The binder covered a patch of the divalent-cation tolerance protein CutA, from Rhabditida, made mostly of loops and strands. Aromatic and proline side chains lay there among several acidic ones, with a helix lysine at the edge. The binder, a 94-residue minibinder, met this surface with its second and third helices. All structures and binding effects below were predicted by computer rather than measured.

Target sequence: MSILRVVYITVPNENVANTLARSFVEKKLAACVNIVSNVKSVYEWEGKLSEDNELLLIVKTQQSHLESLQEELKQNHPYEVPEFVALPIDYASEPYGKWMLEQTKNK

Starting binder sequence: GEEEEELAGLSGPEREEREAMRRYVNRVIRQFNWSFAQAIEERDAERALRIIRKLRKVIDEAEAAGSKYMAKRLRRVLKEAERRLRELERELAQ

Predicted complex (target, then binder):
Amino acid sequence: MSILRVVYITVPNENVANTLARSFVEKKLAACVNIVSNVKSVYEWEGKLSEDNELLLIVKTQQSHLESLQEELKQNHPYEVPEFVALPIDYASEPYGKWMLEQTKNK
Amino acid sequence: GEEEEELAGLSGPEREEREAMRRYVNRVIRQFNWSFAQAIEERDAERALRIIRKLRKVIDEAEAAGSKYMAKRLRRVLKEAERRLRELERELAQ
């Protein structure tokens, strides 16, 4: 099983998205963050169907950084319990996977 | 009312930005109420205070964006939360 991870995080606006993406990369908690605009979220809240426009962060990182990533998210997200879902990367091309590990090396 | 006065004279893009702030604030209030009630139920004053700090930051965002009505709504939520936190802190001190 690869130690590489992709994390899905939803954020409510561009300011939060940009703040988190820059922080994750600058602190080497992520190799890359894709910011996907115009994501419609559909869910039930208090018995009613709700729809919101949000942004999706697709965070490329490694397993050992998940707790630190979640803590950084918690400190910089307006919600106390933001969406944070991590999936294992089953396969990454060798050059890309090596690049991900190098970019998330702690000093 | 007060919100309608805030929207008066705004261009189409400006109105859309205010609608987005309204939706954002609605989401923040929902998330706040859920998580804050949980912190109070668990008697976790430190977590309750962290949640209050997040709300204050959103109030600052609404004010900076010129959304005074949304800031007012958020301050109403904040005032009640601060009262409940003071109650919890008094209970924990005994």
């Amino acid at each position: 099983m690869s130690i590489l991870r992709v994390v899905y995080i939803t954020v409510p606006n561009e300011n939060v998205a940009n703040t988190l993406a820059r922080s994750f990369v600058e602190k080497k908690l992520a190799a890359c963050v894709n910011i996907v605009s115009n994501v419609k979220s559909v869910y039930e809240w208090e018995g009613k169907l709700s729809e919101d426009n949000e942004l999706l962060l697709i965070v490329k990182t490694q397993q050992s950084h998940l707790e630190s990533l979640q803590e950084e998210l918690k400190q910089n997200h307006p919600y106390e319990v933001p969406e944070f879902v991590a999936l294992p990367i089953d396969y990454a091309s060798e050059p890309y996977g090596k690049w991900m590990l190098e970019q998330t090396k702690n000093k | 009312g007060e919100e309608e006065e805030e929207l008066a004279g705004l261009s189409g893009p400006e109105r859309e930005e205010r609608e987005a702030m309204r939706r954002y604030v609605n989401r923040v209030i929902r998330q706040f109420n859920w998580s804050f009630a949980q912190a109070i139920e668990e008697r976790d004053a430190e977590r309750a205070l962290r949640i209050i700090r997040k709300l204050r930051k959103v109030i600052d965002e609404a004010e900076a964006a010129g959304s005074k009505y949304m800031a007012k709504r958020l301050r109403r939520v904040l005032k009640e939360a601060e009262r409940r936190l003071r109650e919890l802190e008094r209970e924990l001190a005994q």

## Design 1: R50T+K54N

Both mutations lay in the binder's third helix. Arg50 had sat near the like-charged target Lys74, while Lys54 had hydrogen-bonded to the backbone of target Lys74 and His77 and rested against Tyr79 and Glu80. With R50T+K54N installed, the binder was predicted to be inferior to the starting design. No reliable pose emerged. Asparagine may have been too short to replace Lys54, though the pair left the cause open.

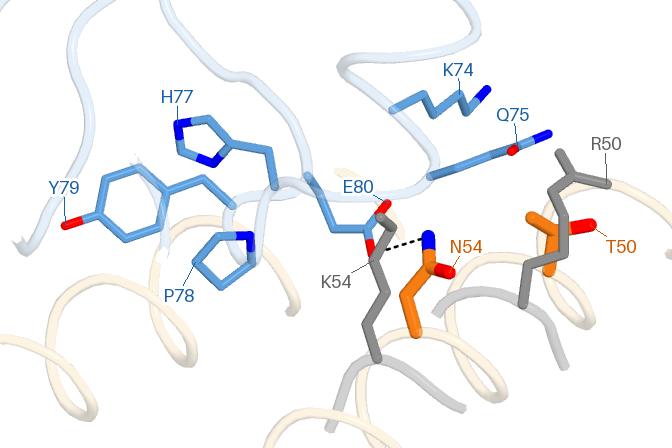
R50T+K54N near target Lys74, His77, Tyr79 and Glu80, with old side chains gray, new ones orange and target residues blue. Here and below, any dashes link polar atoms that lie close in one sampled model; a bond that most other predictions lack is treated as absent in the text.

## Design 2: R30L+Q31L

In the second helix, binder Arg30 had hydrogen-bonded to target Tyr43 and leaned on Trp45, and binder Gln31 had touched target Tyr79. With R30L+Q31L present, the modelled hold on the target loosened greatly. The binder found no dependable placement. Leucines cannot make side-chain hydrogen bonds, which may have mattered even among these aromatic rings.

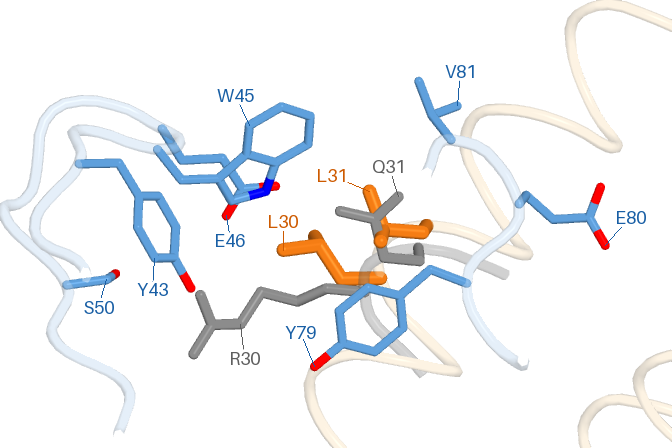
R30L+Q31L beside target Tyr43, Trp45 and Tyr79.

## Design 3: Q31H+R47M

Binder Gln31 had lain against target Tyr79, and third-helix Arg47 had formed a salt bridge with target Glu80. For Q31H+R47M, predicted binding moved in neither direction appreciably. His31 still touched Tyr79, and Met47 touched Glu80 without the charge pairing. Binder Arg27 gained hydrogen bonds to the backbone of target Pro12 and Asn53, while binder Ser35 left Glu80. The starting design remained the running best.

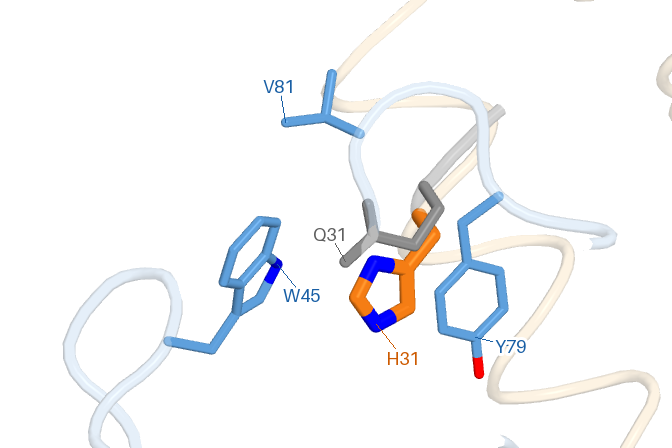
Q31H beside target Trp45, Tyr79 and Val81.

## Design 4: Q31R

Binder Gln31, whose only partner had been target Tyr79, became arginine. Versus the running best, the Q31R variant was predicted to be the stronger binder, and it was carried forward. Arg31 kept the Tyr79 contact and hydrogen-bonded to the backbone of target Val81, probably thanks to its longer reach. Binder Arg50 also moved away from target Lys74, perhaps easing repulsion. Arg27 and Ser35 shifted as in design 3, where no net gain had followed.

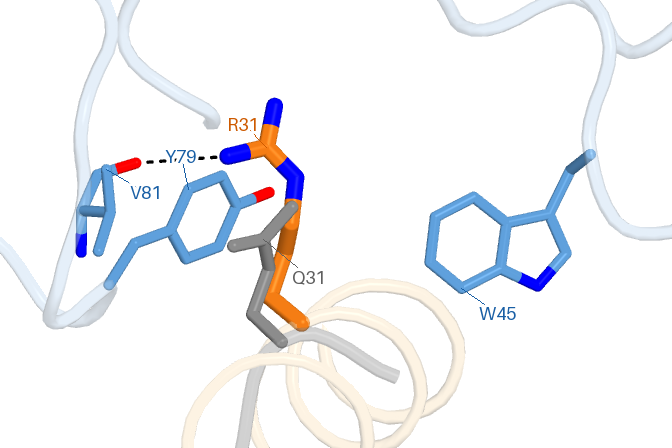
Q31R beside target Trp45, Tyr79 and Val81.

## Design 5: R47M

Binder Arg47 had both touched target Glu80 and paired with its charge. With R47M installed alone, the binder came out about equivalent in the prediction, and the mutation was not kept. Met47 preserved the contact without the salt bridge, suggesting that this charge pair contributed little.

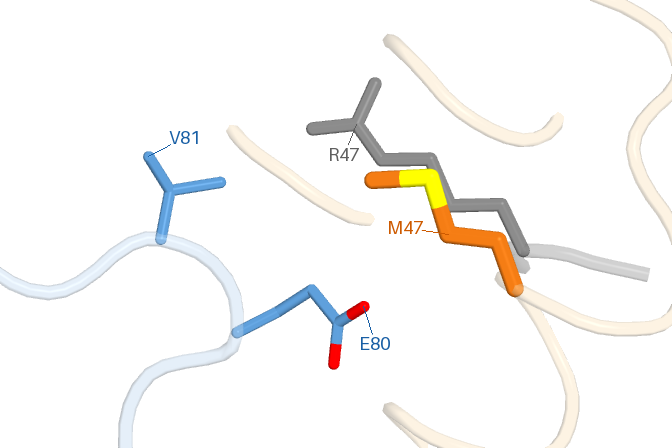
R47M beside target Glu80 and Val81.

## Design 6: R30I

Binder Arg30 had lain on target Trp45 while hydrogen-bonding to Tyr43. Once R30I was present, the computed grip loosened. Ile30 still met Trp45 but could not bond to Tyr43, and binder Trp34 lost contact with target Val81. Nonpolar contact alone was apparently a poor substitute for a long side chain with a polar tip.

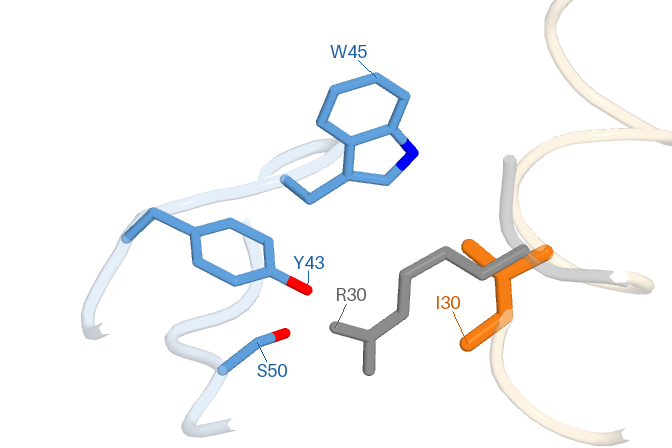
R30I beside target Tyr43, Trp45 and Ser50.

## Design 7: Y24R+W34E

Two second-helix aromatics were replaced: binder Tyr24 had covered target Pro12 and Pro78, and binder Trp34 had covered target Trp45 and Val81. The predicted direction of binding for Y24R+W34E was steeply downward. No trustworthy pose remained. Putting charges against these nonpolar patches was the likely problem, although neither mutation was tested alone.

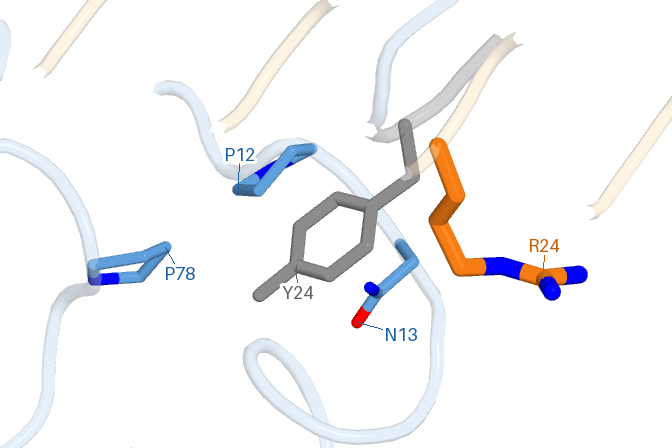
Y24R, with the variant laid onto the earlier design's pose, near target Pro12, Asn13 and Pro78.

## Design 8: R30L

Binder Arg30, the partner of target Tyr43 and Trp45, became leucine. Against the running best, R30L was predicted to be the weaker binder. Leu30 touched only Trp45, and binder Arg31 lost its bond to the target Val81 backbone. Since leucine and isoleucine fared alike, the missing reach and polar tip seemed more important than branching.

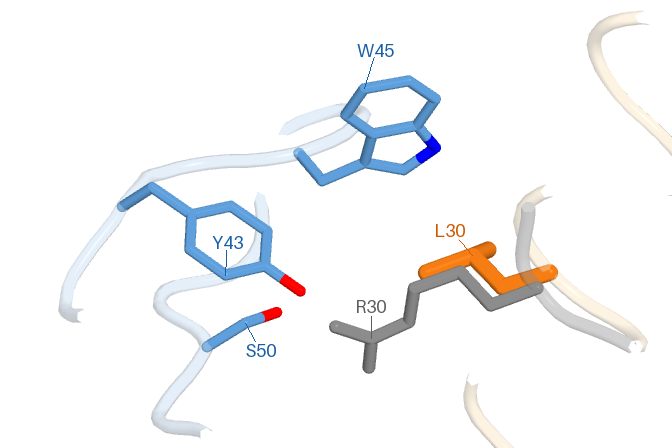
R30L beside target Tyr43, Trp45 and Ser50.

## Design 9: Y24F+R27K

Binder Tyr24 had spanned target Pro12 and Pro78. One turn along, Arg27 had touched target Asp52 and bonded to the backbone of Pro12 and Asn53. With Y24F+R27K installed, the model gave an inferior binder. Phe24 retained only Pro12. Lys27 traded the backbone bonds for salt bridges with target Asp52 and Glu54 and contact with Tyr79, and binder Arg47 left target Glu80. Either mutation could have been responsible.

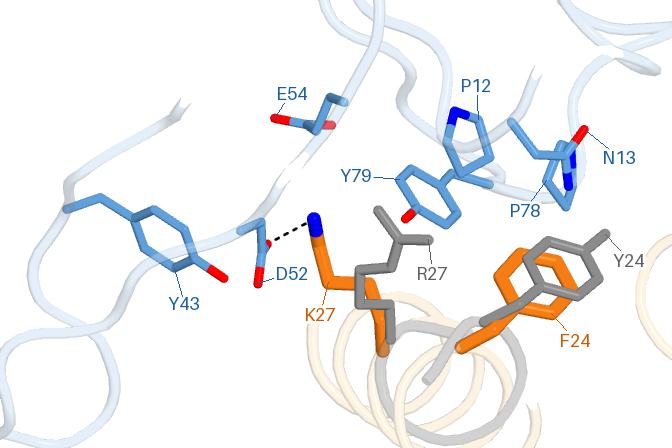
Y24F+R27K among target Pro12, Asp52, Glu54, Pro78 and Tyr79.

## Design 10: R27I+R31V

Both binder arginines had bonded to target backbone, Arg27 at Pro12 and Asn53, and Arg31 at Val81. With R27I+R31V present, the predicted hold slackened sharply. The complex had no convincing arrangement, plausibly because short, branched, nonpolar side chains offered neither hydrogen bonds nor a charge to complement the acidic surface.

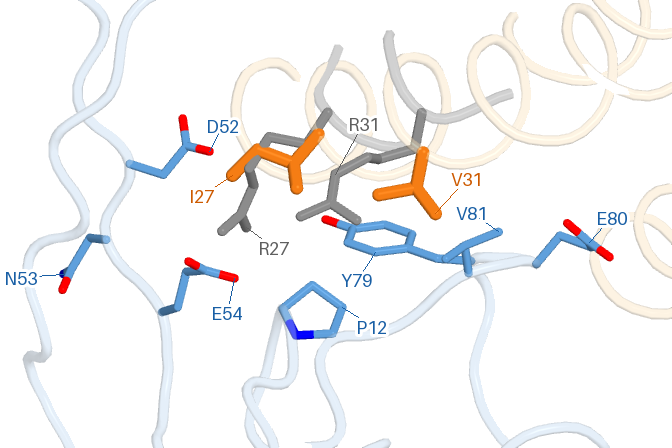
R27I+R31V, with the variant laid onto the earlier design's pose, near target Pro12, Asp52, Asn53, Tyr79 and Val81.

## Design 11: R27F

Binder Arg27 had reached past target Asp52 to the backbone of Pro12 and Asn53. For R27F alone, computed binding went far downward. The pose became too uncertain to assign contacts. A rigid, uncharged ring was probably ill suited to a site bordered by target Asp52 and Glu54.

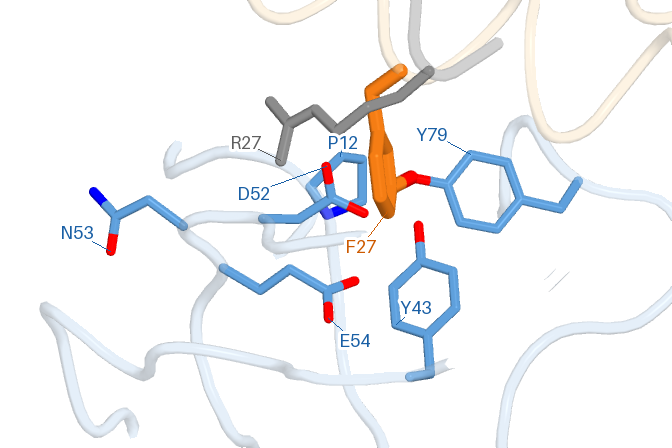
R27F near target Pro12, Asp52, Asn53 and Glu54.

## Design 12: R27K+R47I

Binder Arg27 had touched target Asp52 and bonded to nearby backbone, and binder Arg47 had paired with target Glu80. Beside the running best, R27K+R47I was predicted to bind about equally well, and it was not adopted. Lys27 stayed on Asp52 without the backbone bonds, Ile47 touched Glu80, and binder Arg50 again approached target Lys74. A flexible positive side chain seemed sufficient at position 27, which cast suspicion on Y24F in design 9.

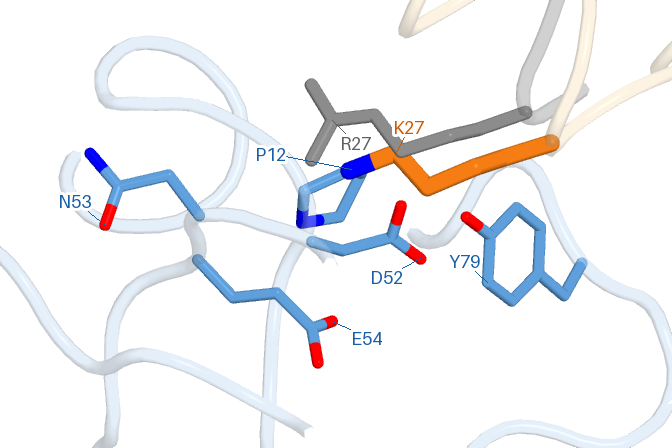
R27K beside target Pro12, Asp52, Asn53 and Glu54.

## Design 13: F32N+E41K

Neither Phe32 nor Glu41, both in the binder's second helix, had touched the target consistently. With F32N+E41K installed, the binder was predicted to be superior, and it became the running best. Asn32 hydrogen-bonded to the backbone of target Pro78 and Glu80, while Lys41 made no lasting contact. Binder Ser35 returned to Glu80, and Arg50 sat near target Lys74. The new bonds offered a plausible explanation, but E41K could have helped through overall charge.

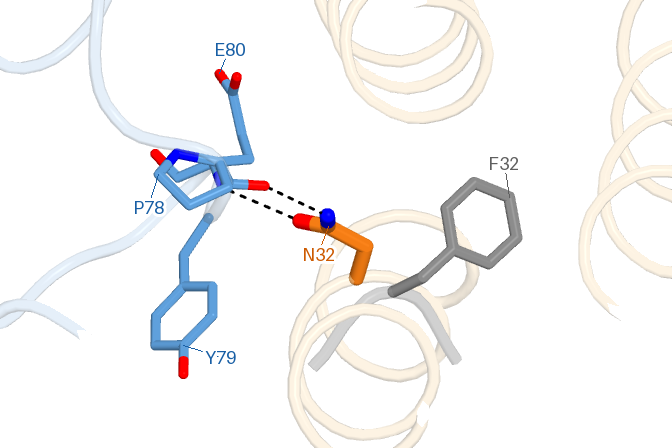
F32N beside target Pro78, Tyr79 and Glu80.

## Design 14: R31E+R50L

In the running best, binder Arg31 had touched target Trp45 and Tyr79 and bonded to the Val81 backbone. Binder Arg50 had touched target Lys74 and formed a salt bridge with Glu80. With R31E+R50L present, the modelled grip loosened greatly. Glu31 kept both aromatic contacts and Leu50 kept Lys74, but the hydrogen bond and salt bridge disappeared. Binder Arg27 swapped its backbone bonds for salt bridges with target Asp52 and Glu54. A negative charge near target Glu80 and Glu83 may also have been repelled.

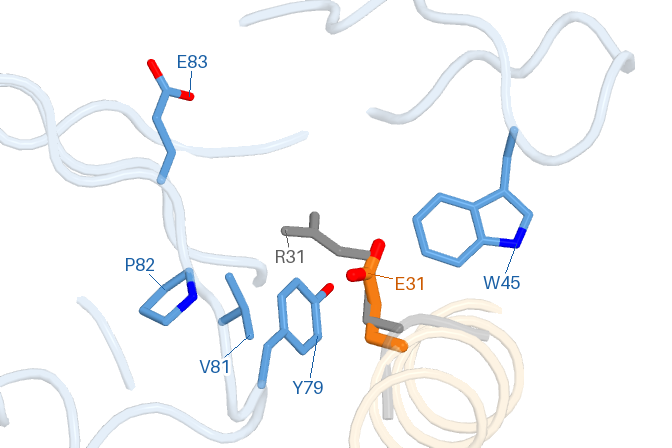
R31E beside target Trp45, Tyr79, Val81 and Glu83.

## Design 15: Y24L+R50L

Binder Tyr24 had rested on target Pro12 and Pro78, and binder Arg50 had met target Lys74 and Glu80. Predicted binding for Y24L+R50L headed downward. Leu24 lost Pro78, as Phe24 had, and Leu50 touched only Lys74. New contacts, including a hydrogen bond from binder Ser35 to target Glu80, evidently did not compensate. Design 14 shared R50L and fell further, hinting that R31E had carried a cost of its own.

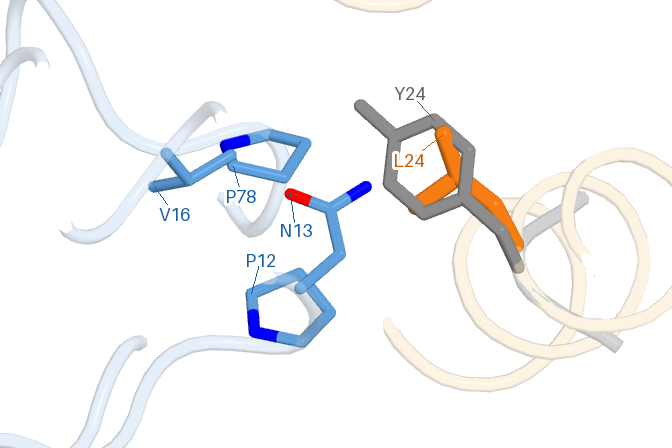
Y24L beside target Pro12, Asn13, Val16 and Pro78.

## Design 16: K54A

Binder Lys54 had stretched along target Tyr79 and Glu80 to bond with the backbone of Lys74 and His77. Versus the running best, K54A was predicted to be a much weaker binder. Ala54 touched only target Pro78, and binder Arg30 lost its packing against target Trp45. Binder Lys57 gained a bond to the target Gln75 backbone and Arg47 paired with Glu80, but these apparently could not replace a lysine amine anchored where the target helix ended.

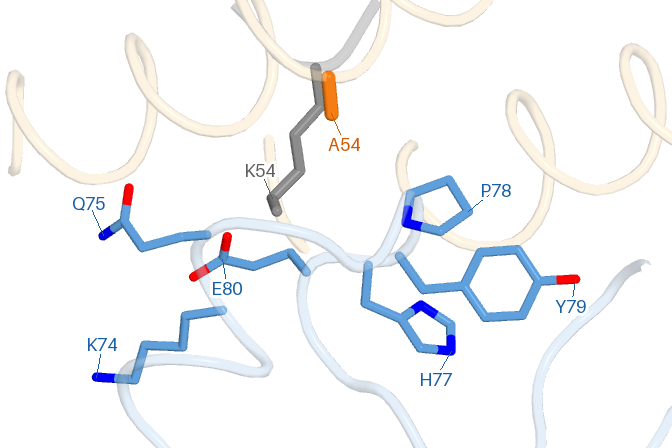
K54A near target Lys74, His77, Pro78, Tyr79 and Glu80.

## Design 17: R30K+S35A

Binder Arg30 had engaged target Tyr43 and Trp45, and binder Ser35 had touched target Glu80. With R30K+S35A installed, the prediction was for a superior binder, and both mutations were kept. Lys30 hydrogen-bonded to target Tyr43 and Ser50 and lay against both aromatic rings, while Ala35 stayed on Glu80. Lysine may have fitted this spot better, and alanine may have steadied the helix, but their shares were not separated.

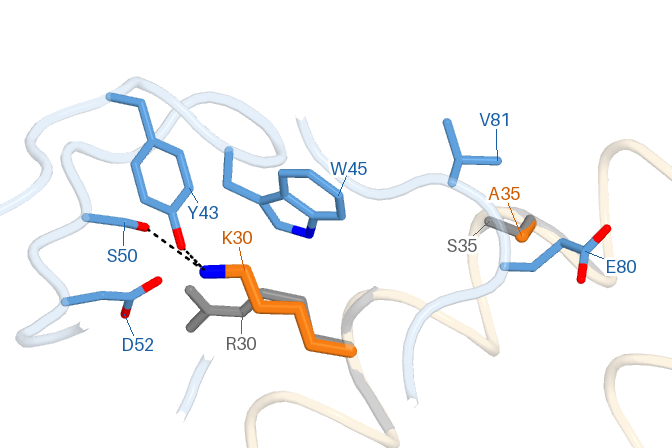
R30K+S35A beside target Tyr43, Trp45, Ser50 and Glu80.

## Design 18: K54V

Binder Lys54, which had bonded to the backbone of target Lys74 and His77 and touched Tyr79 and Glu80, became valine. With K54V present, the computed hold loosened markedly. Val54 reached only target Pro78, and binder Arg50 no longer packed against Lys74. Extra nonpolar bulk did not rescue the position, supporting a need for lysine's length and charged tip.

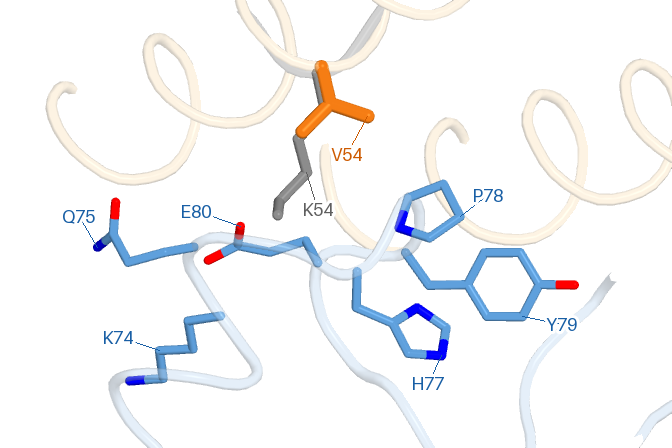
K54V near target Lys74, His77, Pro78, Tyr79 and Glu80.

## The resulting binder

The overall best was design 17, carrying R30K+Q31R+F32N+S35A+E41K. It was predicted to bind far better than the starting design, with a confidently modelled interface.

Final binder sequence: GEEEEELAGLSGPEREEREAMRRYVNRVIKRNNWAFAQAIKERDAERALRIIRKLRKVIDEAEAAGSKYMAKRLRRVLKEAERRLRELERELAQ

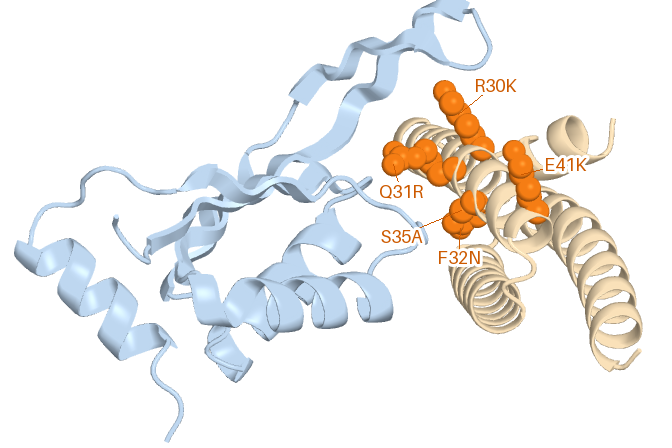
The whole final complex, with the target pale blue, the binder pale orange and side chains that differ from the start as orange spheres.

## What the target wanted

The predictions favored long, positive binder side chains that lay along the target's rings and ended in polar contacts. Single mutations supported Lys54 at the backbone of target Lys74 and His77, and Arg31 at the backbone of Val81. Position 27 suited arginine, and apparently lysine, beside target Asp52. Position 30 suited lysine or arginine across target Tyr43 and Trp45.

Paired mutations gave softer support for binder Tyr24 over target Pro12 and Pro78, Trp34 over Trp45 and Val81, Asn32 at the Pro78 and Glu80 backbone, and Arg50 beside Glu80. Binder Ile51 touched Glu80 but was never varied, and position 47 tolerated nonpolar replacements.

The predictions disfavored nonpolar side chains at binder positions 27, 30 and 54. Less certainly, they also argued against an acidic or short nonpolar residue at 31 and against giving up the aromatics at 24 and 34.